# A minibinder against D-arabinitol 2-dehydrogenase

An exposed β-strand beside a greasy helical surface poses a double problem: a partner must satisfy the strand's backbone hydrogen bonds while fitting side chains against the nonpolar groups nearby. A 65-residue minibinder faced such a site on D-arabinitol 2-dehydrogenase (ribulose-forming) from leotiomyceta. All structures and binding changes described here came from computational prediction, with no laboratory measurement.

Target sequence: MERKSPGSIVMIGSMSGAVVNVPQPQAPYNAAKAAIRHLAASLAVEWAGANIRVNCISPGYMLTALTQKILDDNPELNKKWTSLIPQGKIGRPEDLMGAVAFLLSDASKYVTGADLRVDGGYTLT

Starting binder: LPIRTDRDLERVLARLFTRFGIDGEIILRLKPDRVTIFFPKAPDGKAYRVRIDLDTGEVVVERLN

The two are predicted to dock like this:
């Protein structure tokens, strides 16, 4: 078995670093999430000489303990959110894990500074 | 058990993200023999550092606050 690459870092951000969600005001949150995307890109360049890759994942809507409870109590909200997602369903945390494993592993050894959206297409429409 | 494949890692990560959530700026780092994960905002409001030993499958959880 070949050894793994010397280093890989994955930062998990949010789709809010690239899009402005409506209707709720969340400007400081969006600014912080945009900063993480740019930080990952900056470190990718600065640390390339040390053989450390740095990439970002931007999740869309995800079922967490909190969002599951909200959606269980409000089936109409569930329908509304799913209608805004081209793939037609809210993501689960495990939907991120393939992307995380890919960006950590040698399968992505020529990928650094990327921002990979995992949002079921939400941010495109 | 040793974590030998990306699929094995995905399963461990899925369990950890279910337990510790996906809130905040989570940072993962792969080194040759381990994965370290910083969860800045778990469901209990606390921050955690989790280390996965890839050779043994052992998971060590450290609360940071």
């Amino acid at each position: 078995m070949e050894r793994k690459s010397p280093g890989s870092i994955v930062m998990i951000g949010s789709m809010s670093g690239a899009v402005v969600n409506v209707p709720q005001p969340q400007a400081p949150y969006n600014a912080a999430k945009a900063a993480i995307r740019h930080l990952a890109a900056s470190l990718a360049v600065e640390w390339a000489g040390a053989n450390i890759r740095v990439n970002c994942i931007s999740p869309g809507y995800m079922l967490t303990a909190l969002t599951q409870k909200i959606l269980d109590d409000n089936p109409e909200l569930n329908k509304k959110w799913t209608s805004l997602i081209p793939q037609g369903k809210i993501g689960r945390p495990e939907d991120l894990m393939g992307a995380v494993a890919f960006l950590l592993s040698d399968a992505s050894k020529y990928v650094t500074g990327a921002d990979l959206r995992v949002d079921g297409g939400y941010t495109l429409t | 058990l040793p974590i030998r494949t990306d699929r094995d890692l995905e399963r461990v990560l899925a369990r950890l993200f279910t337990r510790f959530g996906i809130d905040g700026e989570i940072i993962l780092r792969l080194k040759p023999d381990r994965v370290t994960i910083f969860f800045p905002k778990a469901p209990d409001g606390k921050a955690y550092r989790v280390r996965i030993d890839l050779d043994t499958g052992e998971v060590v959880v450290e609360r940071l606050n």

In the starting model, binder residues Ile26, Leu28 and Leu30 formed backbone hydrogen bonds with the target's Ile12, Val10 and Ser8, respectively. The binder's first helix laid Glu10, Leu13 and Phe17 against the target's Met97. Each trial made one substitution in the current lead, and only improvements were carried forward.

## The first helix and the loops

Trial 1 examined D6P, and the result was a predicted loss of binding relative to the starting design. Asp6, in the binder's first helix, had grazed the target's Ala101 and Ser105, whereas proline brushed only Ala101. So small a contact change explained little, though the rigid ring may have disturbed the helix.

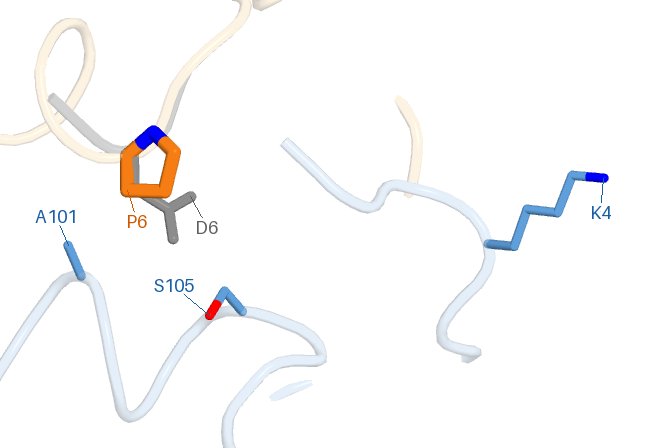
D6P is shown near the target's Lys4, Ala101 and Ser105, with the old side chain gray, the new one orange and target residues blue. These views use one predicted model apiece and draw its polar contacts as dashes; only those that persist from model to model count as bonds in the text.

Predicted affinity improved after K31Y in trial 2, and this variant became the current lead. Neither lysine nor tyrosine at this loop position made a persistent contact with the target. Elsewhere, binder Asp6 gained a hydrogen bond to the target's Ser105, so the benefit may have been indirect.

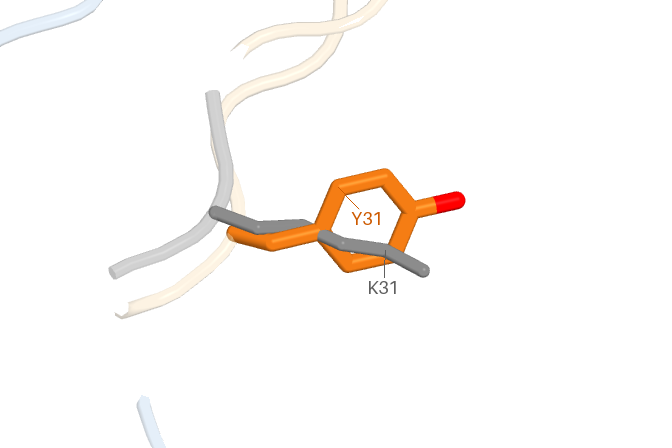
K31Y is shown with no target residue near enough to be drawn.

Relative to the current lead, G21D gave an equivalent predicted binder in trial 3. The loop glycine had held no lasting contact, while aspartate rested against the target's Thr64 and hydrogen-bonded to the Ala65 backbone. The cost of stripping water from a carboxylate may have offset these additions.

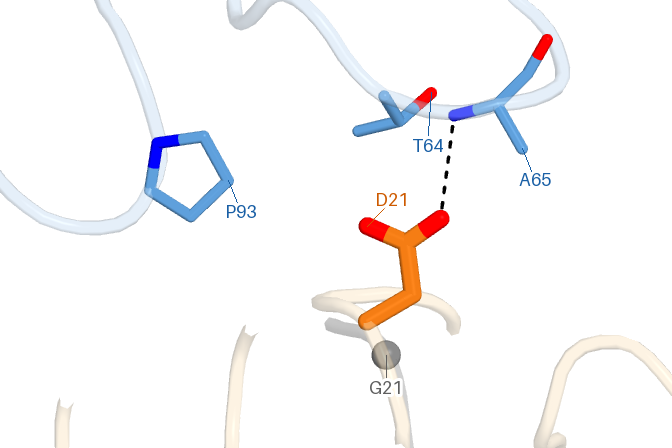
G21D is shown with the target's Thr64, Ala65 and Pro93.

In trial 4, P32L rendered the binder neither more nor less potent in the prediction. The loop proline had only skimmed the target's Ser5, and leucine lost even that touch, which apparently contributed little.

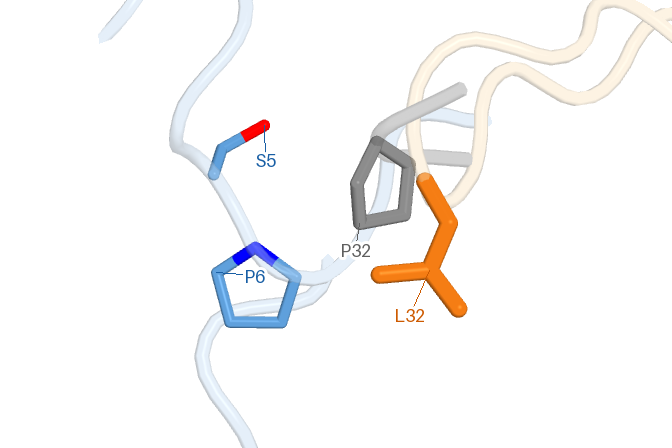
P32L is shown with the target's Ser5 and Pro6.

## The strands near the target's Leu104

Trial 5 tested V35F and returned a loss in computed binding. Val35, on the binder's second strand, had just reached the target's Leu104, and phenylalanine packed against it more fully. The added contact brought no benefit, perhaps because the ring fitted poorly between the binder's own core and the target.

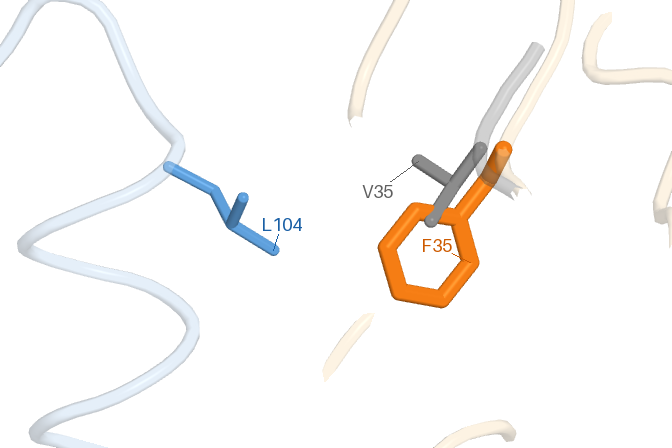
V35F is shown beside the target's Leu104.

Modelled affinity was essentially unchanged after L28A in trial 6. Leu28, on the first strand, had nestled among the target's Val10, Ile12, Val100 and Leu104. Alanine retained the Leu104 contact and the backbone bond to Val10. Binder Leu13 also reached target Ala101, while the salt bridge from binder Glu25 to target Lys33 disappeared. Leucine's bulk thus seemed dispensable.

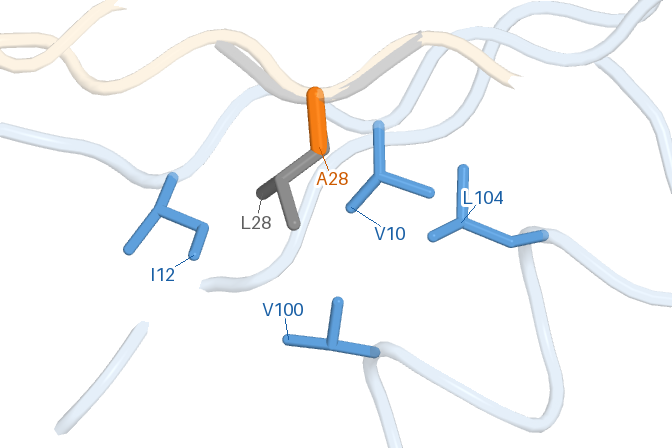
L28A is shown with the target's Val10, Ile12, Val100 and Leu104.

Compared with the current lead, V35Q made a far poorer predicted binder in trial 7. Valine had lain lightly against the target's Leu104, but the glutamine variant could not be placed reliably on the target, leaving no contacts to interpret. A polar amide may have disrupted nonpolar packing that supported the binder's strands.

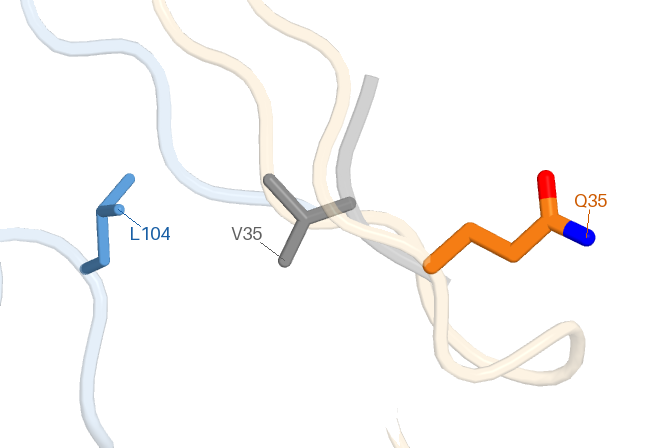
V35Q is shown with the target's Leu104.

## The rim around the target's Leu104 and Ser105

D6N, in trial 8, left predicted potency about where it was. Asparagine preserved the hydrogen bond that binder Asp6 made to the target's Ser105 and also leaned on Ala101. A small polar group apparently sufficed, with or without a charge.

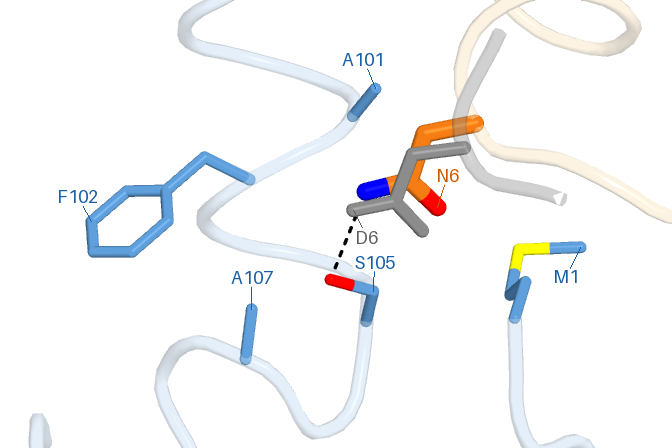
D6N is shown with target residues including Ala101, Phe102 and Ser105.

Trial 9 examined V35I and found computed parity with the current lead. Like valine, isoleucine only grazed the target's Leu104. Set beside phenylalanine and glutamine, it suggested that this binder position preferred a compact, β-branched hydrocarbon, a type well suited to strands.

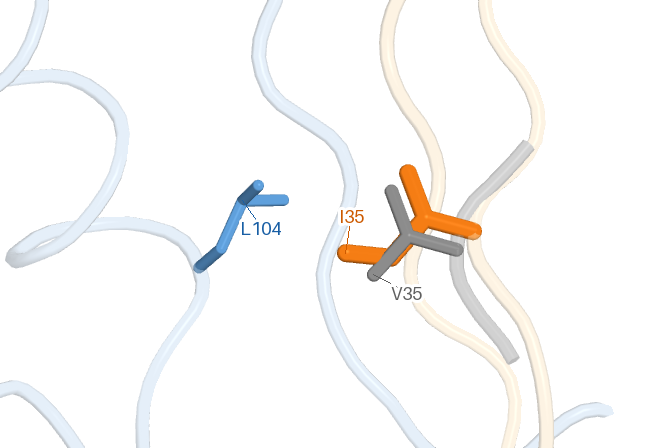
V35I is shown next to the target's Leu104.

Expected affinity fell after L30E in trial 10. Leu30, in the loop following the binder's first strand, had covered the target's Leu104 and bonded through its backbone to Ser8. Glutamate kept neither interaction, and the binder shifted, losing the Asp6 hydrogen bond and Glu25 salt bridge. New contacts, including a hydrogen bond from binder Asp23 to target Tyr29, did not compensate. A carboxylate was probably a poor partner for the leucine surface.

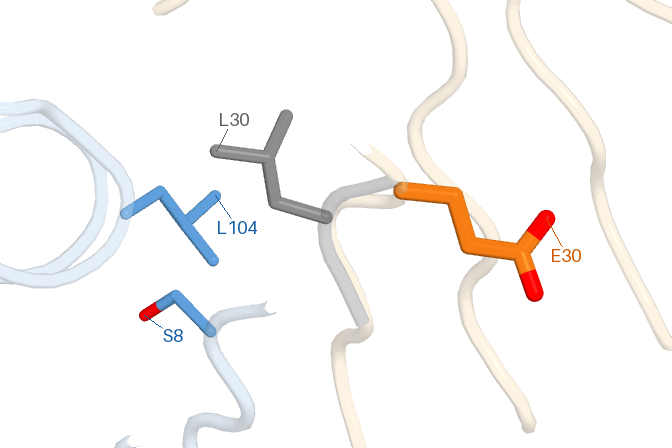
L30E is shown with the target's Ser8 and Leu104.

## The target's strand and the helix bearing Met97

Relative to the current lead, I26K produced a much weaker predicted binder in trial 11. Ile26 had both packed against the target's Ile12 and hydrogen-bonded to its backbone. Lysine merely brushed Val10, and binder Leu28 lost its packing against Val10 and Val100. Bringing a charge to this nonpolar patch probably loosened the strand pairing.

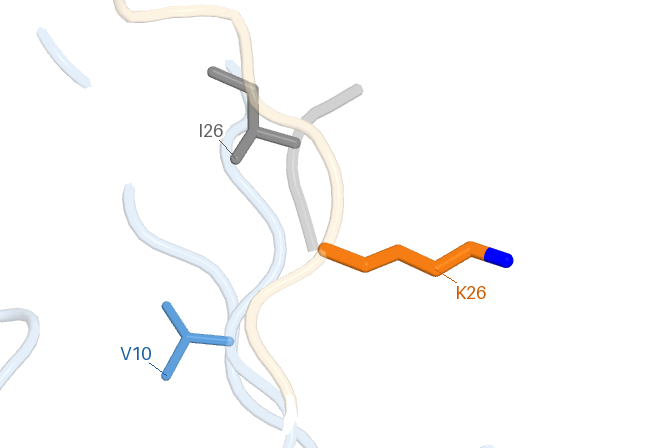
I26K is shown near the target's Val10, with the old binder superimposed on the new pose.

In trial 12, E10D rendered the binder far less potent in the model. From the first helix, Glu10 had stretched across the target's Met97, Gly98 and Ala101, but aspartate reached only Met97. Since the charge was conserved, the loss pointed to length: glutamate's extra methylene may have covered the surface while holding the carboxylate clear.

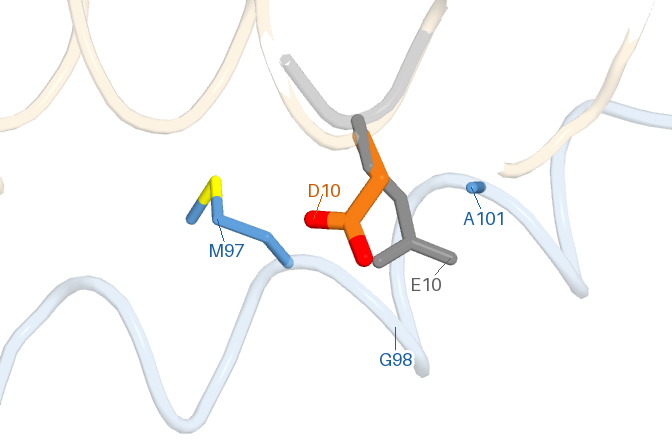
E10D is shown with the target's Met97, Gly98 and Ala101.

Trial 13 tested L28F, with a predicted drop in binding. Phenylalanine kept leucine's backbone bond and its neighbors on the target, Val10, Ile12, Val100 and Leu104, while the binder's helix gained contacts. These observations did not explain the drop. Because alanine had been tolerated, crowding by the ring was a plausible cause.

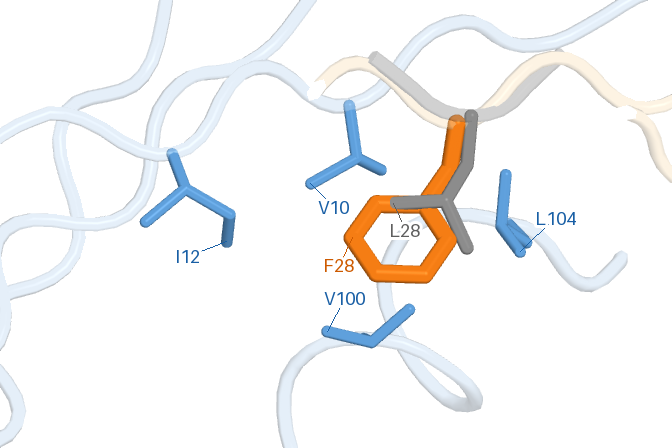
L28F is shown among the target's Val10, Ile12, Val100 and Leu104.

Computed affinity declined after E10Y in trial 14. Tyrosine still lay against the target's Met97 and Gly98 and added a hydrogen bond to the Glu94 backbone, but it gave up Ala101. Both replacements for binder Glu10 had lost that contact, suggesting that a slender, flexible chain fitted this surface best.

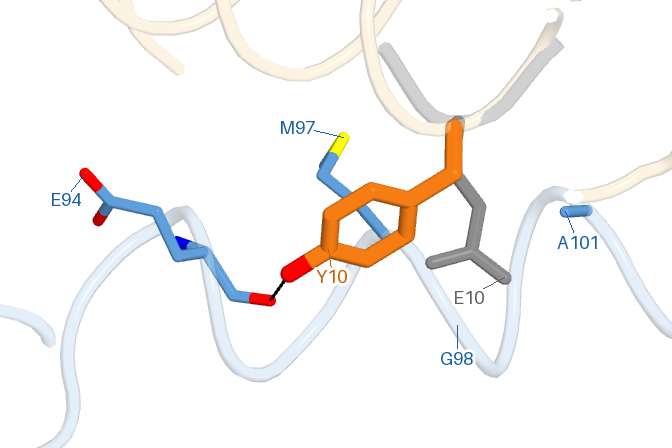
E10Y is shown with the target's Glu94, Met97, Gly98 and Ala101.

## The surface around the target's Ile12 and Pro93

Against the current lead, E25A made a better predicted binder in trial 15 and was carried forward. Glu25, on the first strand, had formed a salt bridge with the target's Lys33 and touched Ile36. Alanine instead took over Ile26's packing and backbone bond with target Ile12 as the binder shifted.

The strand pairing slipped by one residue, bringing binder Ile27 opposite target Val10 and Arg29 opposite Ser8. Binder Asp23 now engaged the target's Tyr29 and Lys33, while Asp6 traded its Ser105 hydrogen bond for contact with Ala101. A small nonpolar residue probably allowed an alignment that would have pressed glutamate's charge against Ile12.

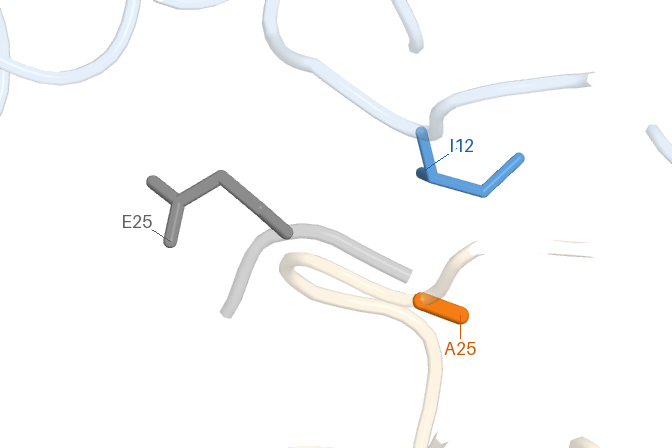
E25A is shown beside the target's Ile12, with the old binder superimposed on the new pose.

T18I, in trial 16, rendered the binder neither stronger nor weaker in the prediction. Threonine, in the first helix, had just touched the target's Pro93. Isoleucine settled against it, and binder Phe17 gained contact with target Ile12, but this extra nonpolar packing apparently added little.

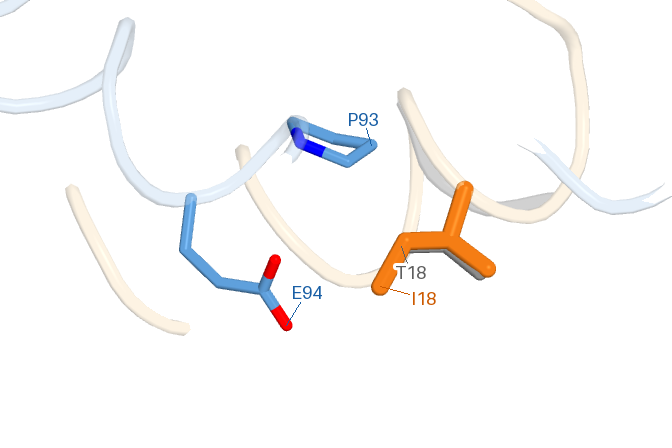
T18I is shown with the target's Pro93 and Glu94.

## The interface as a whole

The best design combined K31Y and E25A. Its interface was modelled with confidence, and its predicted binding was far better than that of the starting design.

Final binder: LPIRTDRDLERVLARLFTRFGIDGAIILRLYPDRVTIFFPKAPDGKAYRVRIDLDTGEVVVERLN

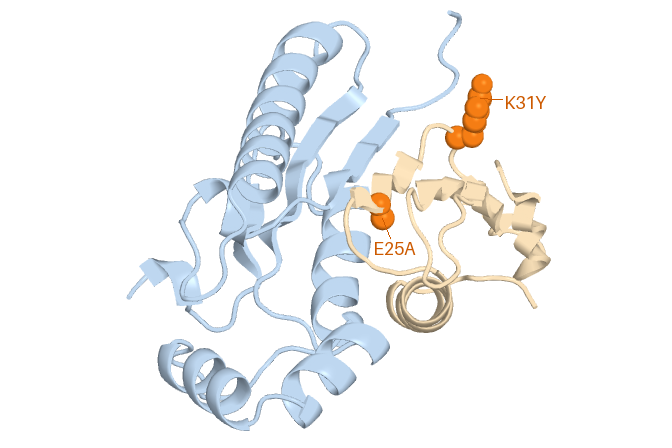
The final complex is shown with the target pale blue, the binder pale orange and the side chains that differ from the start as orange spheres.

The predictions favored a binder strand paired with the target's Ser8, Val10 and Ile12 and presenting aliphatic groups to the adjoining surface. In the final alignment, small Ala25 met Ile12, and Ile27 lay among Val10, Ile12, Val100 and Leu104. On the binder's helix, the models favored glutamate's reach at position 10, alongside nonpolar Leu13 and Phe17 over target Met97. At the margins, binder Ile22 covered target Met62, Pro93 and Leu96, and Asp23 complemented Tyr29 and Lys33. Tyrosine was preferred to lysine at binder position 31, for no evident reason of direct contact.

In the earlier alignment, where they were tested, the predictions disfavored charges at binder positions 26 and 30, phenylalanine at 28, aspartate or tyrosine at 10, and proline at 6. Position 35 fared best with valine or isoleucine. Overall, the models favored a well-aligned strand and side chains sized to the nonpolar surface over simply adding contacts.